Nanobody mutations at a hydrophobic surface of a carboxylesterase

The surface covered by this nanobody was a largely hydrophobic patch where a helix lay beside β-strands. It belonged to pimeloyl-ACP methyl ester carboxylesterase from Streptosporangiaceae, and the sequence used may be one domain of that protein.

Target: MTMIESRGIAYDEAGRATGACADAVVLVHAGVADRRMWEHQFRTLAREHRVIRYDWRGHGESRDPGPEVCHHEDLLAVLDALHVRRAVLVGCSMGGGYGVEAALAAPGRVAGLALIGLPVRLVQPGTPV

Starting nanobody: DVQLVESGGGSVQAGGSLRLSCAASGKTDSIAIMGWFRQAPGKEREGVAAGIRSDGSTYYADSVKGRFTVSLDNAENTVYLQMNSLKPEDTALYYCAAWEESPGYSAYILRFDYWGQGTQVTVSS

This is the structural model for those sequences.
Amino acid sequence: MTMIESRGIAYDEAGRATGACADAVVLVHAGVADRRMWEHQFRTLAREHRVIRYDWRGHGESRDPGPEVCHHEDLLAVLDALHVRRAVLVGCSMGGGYGVEAALAAPGRVAGLALIGLPVRLVQPGTPV
Amino acid sequence: DVQLVESGGGSVQAGGSLRLSCAASGKTDSIAIMGWFRQAPGKEREGVAAGIRSDGSTYYADSVKGRFTVSLDNAENTVYLQMNSLKPEDTALYYCAAWEESPGYSAYILRFDYWGQGTQVTVSS
């Protein structure tokens, strides 16, 4: 477990970008969960990608938010703290919404967006789903 | 490929309304999200609103919530932006943008690949 101390955000990071998969992958959990919902995807994607998952504030091991928290700005701050110039964002439910808001706020930082709100999933060769 | 053409810009007094349109042409079957960005002189481009074609979900910048409405006409491959209660701060070049499904990961990984030329909106006080 690692912490971005300035915002009190707990995260995990694994893997490294290879060849055509140069952008990092950031996994943004659903409102009823924390970063652990991504355990299988985190391990599988890390074989070919730099993968980051984090607990947005008020969840998991992250600090509780103050009233002025802006979750999509926290997402962008995670990219900054981890020196991620551009990322593919994979978001579930509320986490997907934060991904869209981040793409609106900083389109140059978002290489792509996967939205999972209903029975929608990332599908890759070898992914058990 | 996809081409995006914006229209509907113009000049209006503060408090007024405008409706922007953006028509997509070409290989539009893969477009999953259409939206609007804007750029004022000397400022960075910022997102305004976006709509998801598959489920109709909409997203807005905080600065425009309650005043702007984005809508999609999937049959015409067109996105609209209804702008009400306009303020001088809304003066900018407004761009249409589209996110296309990428075959590299899954049907749901999207990238901003297409931008229009922009349509000017000027709001006088």
């Amino acid at each position: 477990m690692t912490m971005i101390e300035s915002r009190g955000i707990a995260y995990d990071e694994a893997g490294r970008a290879t060849g055509a998969c140069a952008d990092a992958v950031v996994l943004v959990h659903a409102g009823v969960a924390d970063r652990r919902m991504w355990e299988h995807q985190f391990r599988t994607l890390a074989r070919e990608h730099r993968v980051i998952r984090y607990d947005w504030r008020g969840h998991g091991e992250s600090r509780d938010p103050g009233p002025e928290v802006c979750h999509h700005e926290d997402l962008l701050a995670v990219l900054d703290a981890l020196h991620v110039r551009r990322a593919v964002l994979v978001g579930c439910s509320m986490g997907g919404g934060y991904g869209v808001e981040a793409a609106l706020a900083a389109p140059g930082r978002v290489a792509g967006l996967a939205l999972i709100g209903l029975p929608v999933r990332l599908v890759q060769p070898g992914t058990p789903v | 490929d996809v081409q995006l053409v914006e229209s509907g810009g113009g000049s209006v007094q503060a408090g007024g309304s405008l409706r922007l349109s953006c028509a997509a042409s070409g290989k539009t079957d893969s477009i999953a999200i259409m939206g609007w960005f804007r750029q004022a002189p000397g400022k960075e481009r910022e997102g305004v609103a976006a709509g998801i074609r598959s489920d109709g979900s909409t997203y807005y910048a905080d600065s425009v919530k309650g005043r702007f409405t984005v809508s999609l006409d999937n049959a015409e491959n067109t996105v609209y932006l209804q702008m009400n209660s306009l303020k001088p701060e809304d003066t900018a070049l407004y761009y249409c943008a589209a996110w296309e499904e990428s075959p590299g990961y899954s049907a749901y990984i999207l990238r901003f690949d297409y931008w229009g030329q922009g349509t000017q909106v000027t709001v006088s006080s």

Structures were predicted and each mutation's effect was inferred from a computed interface score; nothing was measured. Numbering is sequential along each chain and follows no antibody scheme.

At the start, the binder's framework residue F37 rested against target L104 and P107, and framework G47 made a backbone hydrogen bond with L104. In CDR2, A50 also met target L104, while Y59 covered target G97 and V100. In CDR3, W99, Y108 and I109 lay against target A103, V120 and V88, respectively, and L110 made a backbone hydrogen bond with target L113. All mutations were in the binder, each mutant being made from the best design so far, called the parent sequence.

1. A50I, Y59M and L110V together came out behind in the prediction. They enlarged the side chain facing target L104, removed the aromatic ring over target G97 and V100, and shortened the residue bonded to target L113. The mutant could not be placed reliably, so its new contacts were unknown.

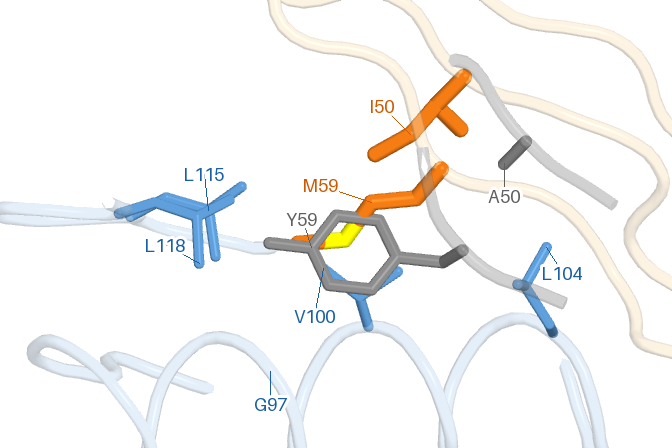
Binder Y59M and A50I are shown near target G97, V100 and L104, with old side chains gray, new ones orange and target residues blue. Dashes in these pictures mark polar contacts in a single prediction; the discussion ignores those that don't recur across predictions.

2. The I52R and R111Y mutant was inferior by the score. I52 in CDR2 had only grazed target L115, and R111 in CDR3 had brushed target A111 and G112. No dependable binding position emerged. A charge beside a leucine may have been unfavorable, but neither mutation was tested alone.

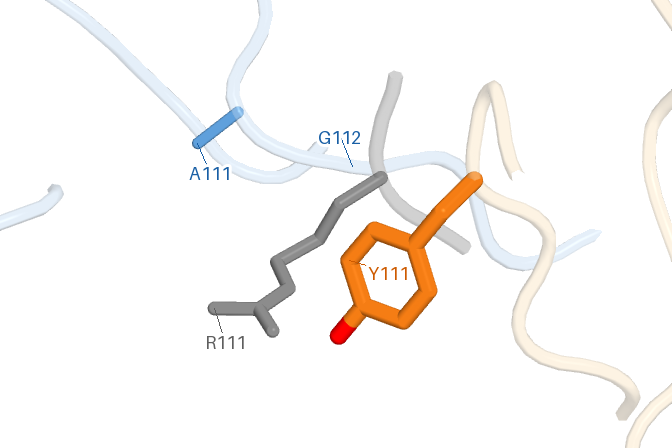
Binder R111Y is shown with target A111 and G112.

3. Y59V, Y105R and R111H put the design behind the parent sequence. Valine lacked the broad ring that had covered target G97 and V100, while the two CDR3 mutations altered faint contacts with target V123, A111 and G112. The binder's placement became uncertain.

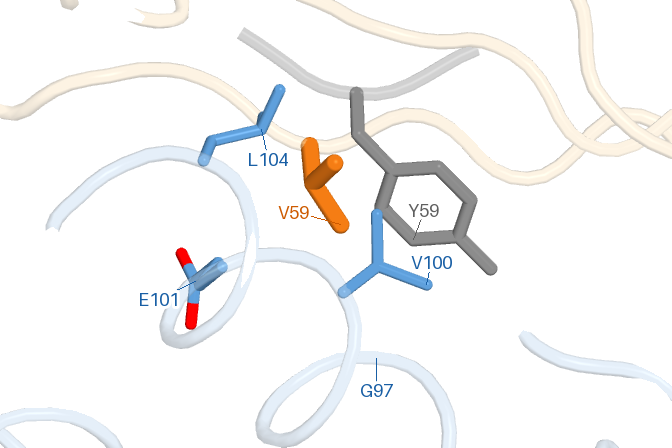
Binder Y59V is shown with target G97, V100, E101 and L104.

4. With I109T and R111Y, the mutant came out behind. Threonine put a hydroxyl where isoleucine had met target V88, plausibly a poor match for that nonpolar strand residue. However, the arginine near target A111 and G112 changed too, and there was no trustworthy arrangement to inspect.

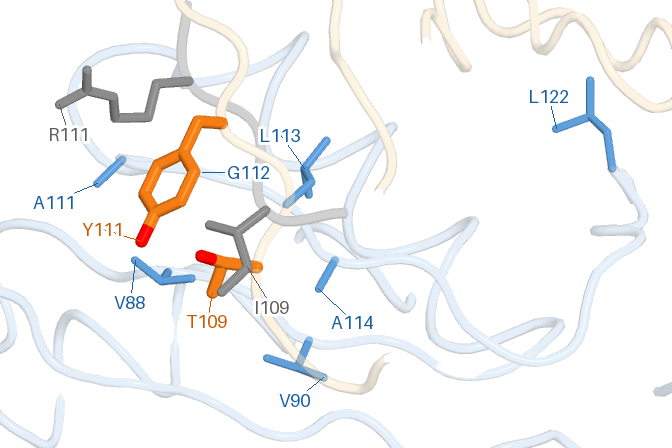
Binder I109T and R111Y appear near target V88, A111, G112 and L113.

5. Pairing Y59N with L110V proved inferior by the score. A small polar amide replaced the ring on the target helix, and valine replaced the leucine bonded to target L113. The complex was poorly defined, perhaps because asparagine could not cover target G97 and V100.

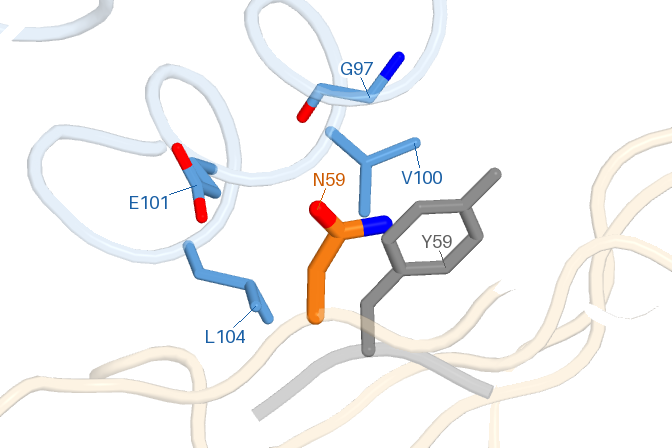
Binder Y59N is shown with target G97, V100, E101 and L104.

6. Y59N with S106A came out behind in the prediction. S106 in CDR3 had hardly reached target V123, whereas Y59 had lain against the helix. Placement was again unreliable, and suspicion fell on Y59N, which this mutant shared with the previous one.

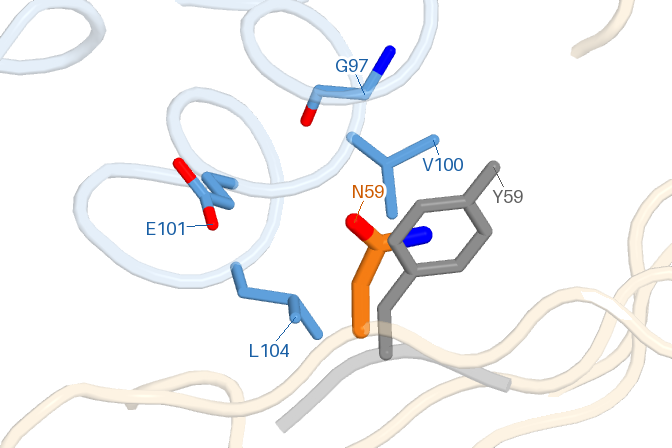
Target G97, V100, E101 and L104 are drawn around binder Y59N.

7. I109W and L110T came out about level with the parent sequence, which was retained. The binder shifted: W109 only skimmed target V88, L113 and A114, and T110 lay lightly against target A111, G112 and L113 without the backbone hydrogen bond. A new salt bridge between binder K65 and target E101 may have offset those losses.

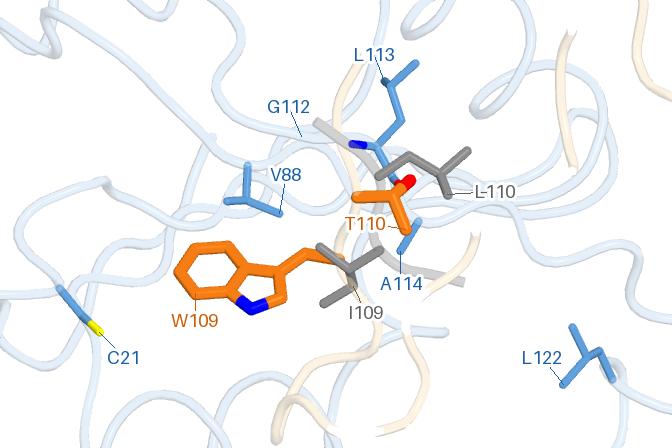
Binder I109W and L110T appear near target V88, G112, L113 and A114.

8. By the score, Y59R with Y108W was inferior. A flexible, charged side chain replaced the ring over target G97 and V100, and a larger ring replaced the tyrosine against target V120. Either could have disturbed the fit, and the prediction settled on no clear arrangement.

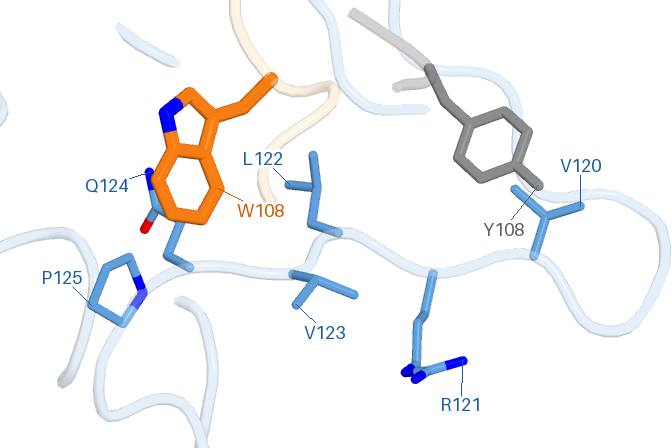
Binder Y108W, with the mutant laid onto the parent's pose, is shown near target V120, R121, L122 and V123.

9. The combination of Y59I and R111F came out behind. Isoleucine offered the target helix nonpolar surface but no flat ring, and phenylalanine removed the charge near target A111 and G112. Hydrophobicity alone may not have sufficed at binder position 59, although the new contacts could not be established.

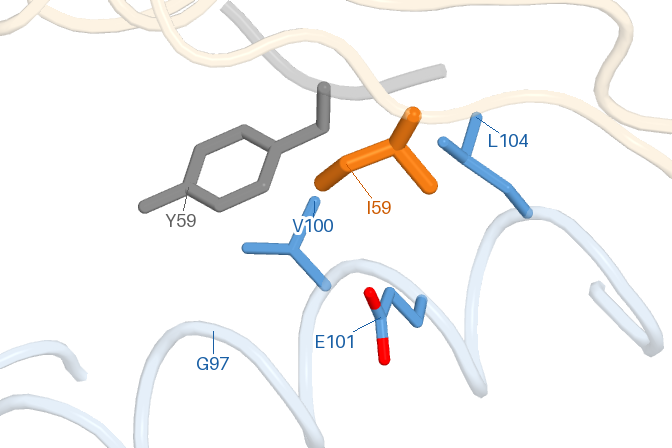
Binder Y59I is shown with target G97, V100, E101 and L104.

10. L110V with F112L came out far ahead and became the parent sequence. V110 kept the backbone hydrogen bond to target L113 and also nestled against that residue. Binder position 112 traded a light touch on target A103 for one on P107, and binder Y105 gained contact with target V88. The smaller side chains may have let CDR3 settle against the strands, but neither could be credited alone.

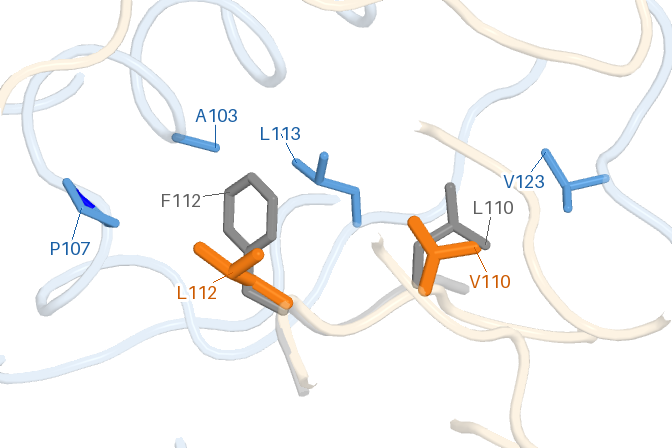
Binder L110V and F112L appear with target A103, P107, L113 and V123.

11. E101R alone was superior by the score and was carried forward. This CDR3 position made no steady target contact as either glutamate or arginine, and binder Y105 lost its contact with target V88. The contacts did not explain why the charge reversal helped.

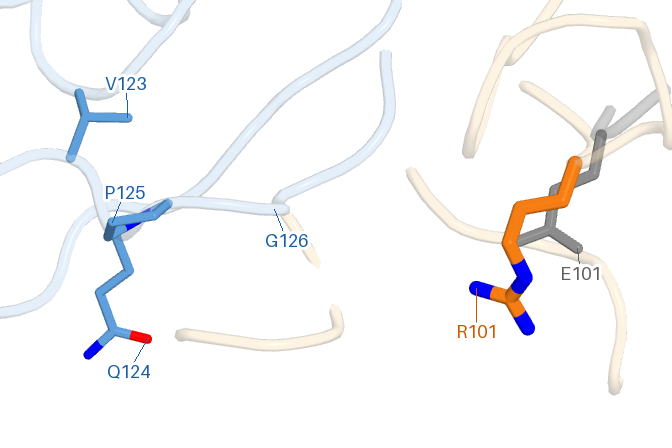
Binder E101R is shown with target V123, Q124, P125 and G126.

12. A107L and I109E left the mutant far behind the parent sequence. A107 had made no lasting contact, but I109 had sat against target V88 and G112. Burying a carboxylate there would be costly, a likely reason that no reliable complex formed in the prediction, though the added leucine may have contributed.

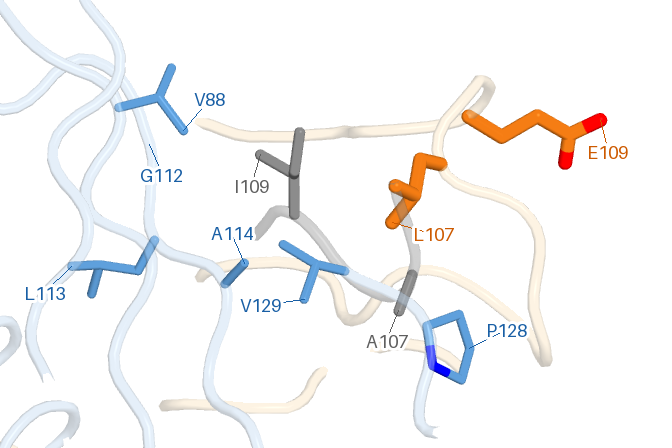
Binder A107L and I109E, with the mutant laid onto the parent's pose, appear near target V88, G112, L113 and A114.

13. Y59D alone was far inferior by the score. The tyrosine had covered target G97, V100 and E101, and with aspartate the binder could not be positioned with confidence. Glycine leaves room on a helix for a flat ring, so loss of that fit could explain why every mutant lacking Y59 fell behind. Repulsion from target E101 may have added a penalty for aspartate.

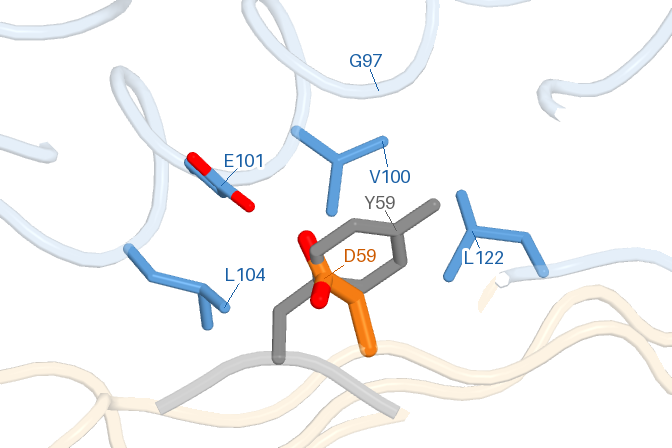
Binder Y59D is shown with target G97, V100, E101 and L104.

14. The mutant carrying W99F, S106W and R111H came out far behind. W99 had only brushed target L113, R111 had grazed target A111 and G112, and S106 had lacked a steady partner. Tryptophan at binder position 106 may have crowded the interface, but the uncertain placement left the cause unresolved.

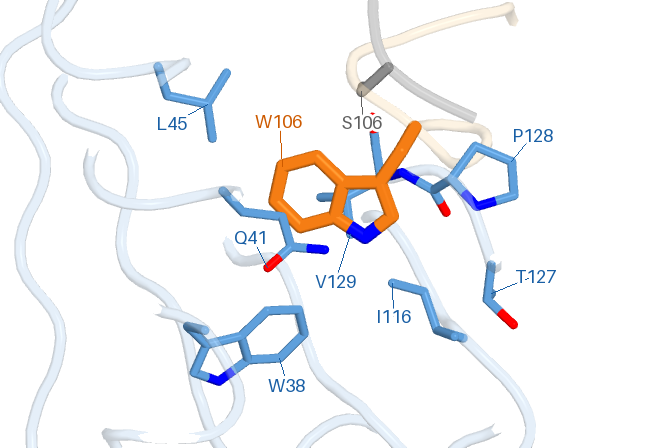
Binder S106W, with the mutant laid onto the parent's pose, is shown near target W38, Q41, L45 and I116.

15. Y59N together with R111S was far inferior to the parent sequence by the score. The mutations removed the ring over target G97, V100 and E101 and shortened a side chain near target A111 and G112. As with the earlier asparagine mutants, no dependable binding position was found.

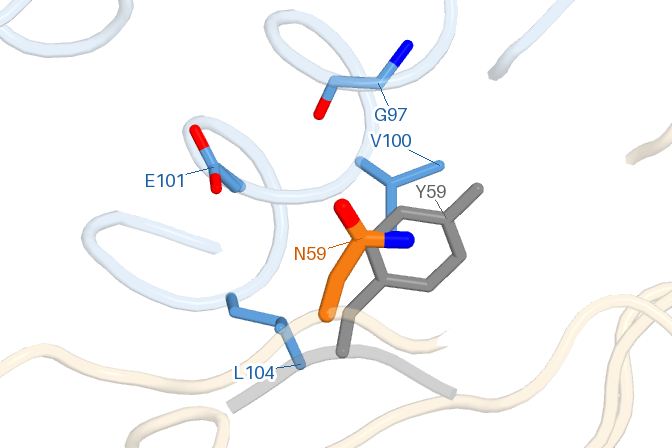
Binder Y59N appears beside target G97, V100, E101 and L104.

16. A50V and V110R came out far behind in the prediction. V50 still met target L104, but R110 lost both the hydrogen bond and the packing with target L113, merely skimming A111 and G112. The binder shifted, so that its A107 and I109 made backbone hydrogen bonds with target L115 and L113, respectively. Binder Y108 met target A114, while Y59 lost contact with target E101. The new contacts did not compensate, possibly because arginine suited the nonpolar site poorly.

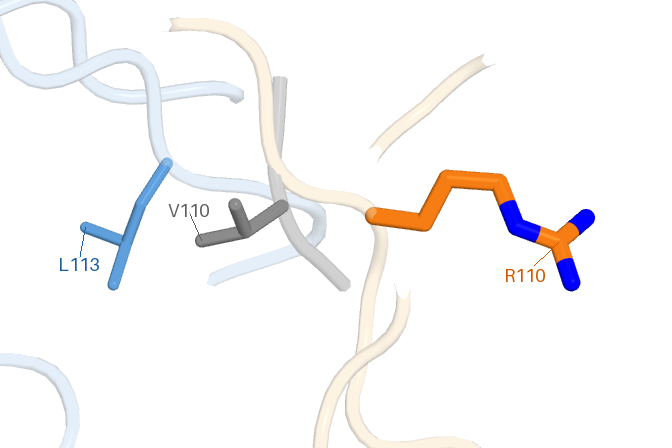
Binder V110R is shown with target L113.

17. With Y105M and D113K, the mutant came out ahead and became the parent sequence. Y105 had lightly touched target L45 and H49, whereas M105 had no steady partner. Binder position 113, also in CDR3, had none before or after its charge reversal, so the contacts left the gain unexplained.

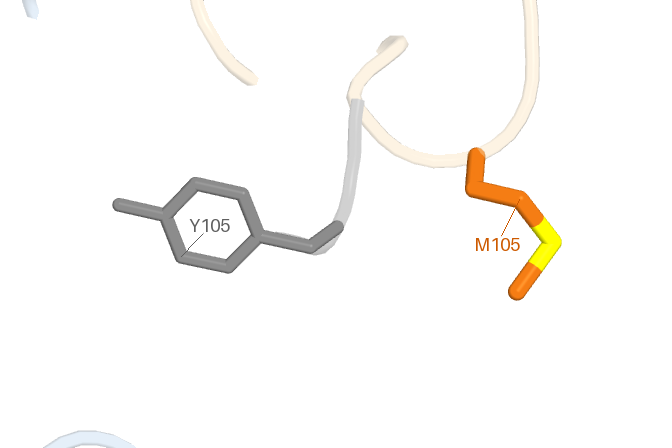
Binder Y105M is shown with the old binder laid onto the new pose and no target residue close enough to draw.

18. S57T, S106G and V110L were together superior by the score and were kept. Binder positions 57 and 106 made no steady contact before or after. The restored L110 kept the hydrogen bond and packing with target L113 and also reached L115, while binder M105 now lay against target V25 and V88. Leucine's reach and glycine's flexibility may both have helped, but their effects were not separated.

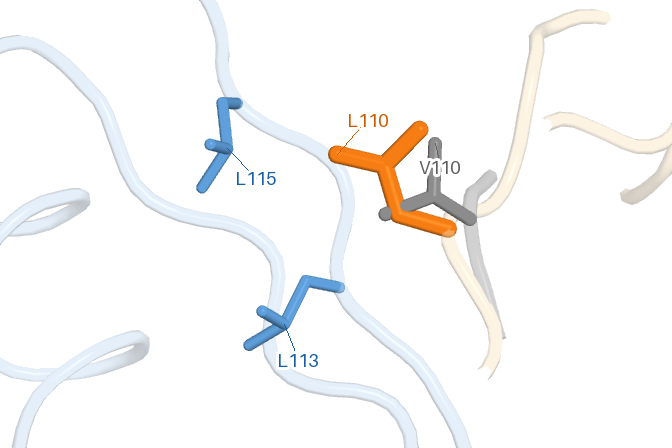
Binder V110L is shown with target L113 and L115.

Mutant 18 was the best design overall and came out far ahead of the start, with a confidently predicted interface. It carried S57T, E101R, Y105M, S106G, F112L and D113K, position 110 having returned to leucine.

Final nanobody: DVQLVESGGGSVQAGGSLRLSCAASGKTDSIAIMGWFRQAPGKEREGVAAGIRSDGTTYYADSVKGRFTVSLDNAENTVYLQMNSLKPEDTALYYCAAWERSPGMGAYILRLKYWGQGTQVTVSS

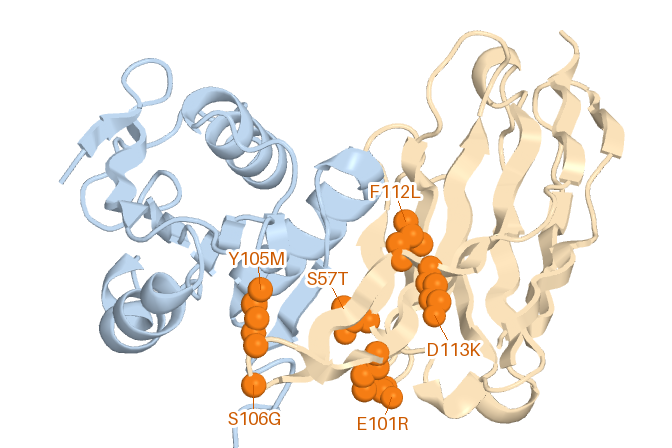
The whole final complex is shown with the target pale blue, the binder pale orange and side chains that differ from the start as orange spheres.

The predictions favored a binder that covered both the helix and the neighboring strands with largely nonpolar side chains. On the helix side, binder F37, the G47 backbone and a small A50 gathered around target L104, and Y59 covered target G97, V100 and E101. On the strands, the favored residues were isoleucine at binder position 109, against target V88 and G112, and leucine or valine at 110, with its backbone bonded to target L113. Binder M105 extended this patch to target V25, H49 and V88.

The predictions also favored the mutants that introduced binder L112 and G106, and those with positive residues at binder positions 101 and 113, although only E101R was tested alone. Binder D62 remained near the like-charged target E73, a pairing that was never varied. The clearest thing to avoid was replacing Y59, followed, on the evidence of combined mutations, by placing a charge at binder position 109 or 110.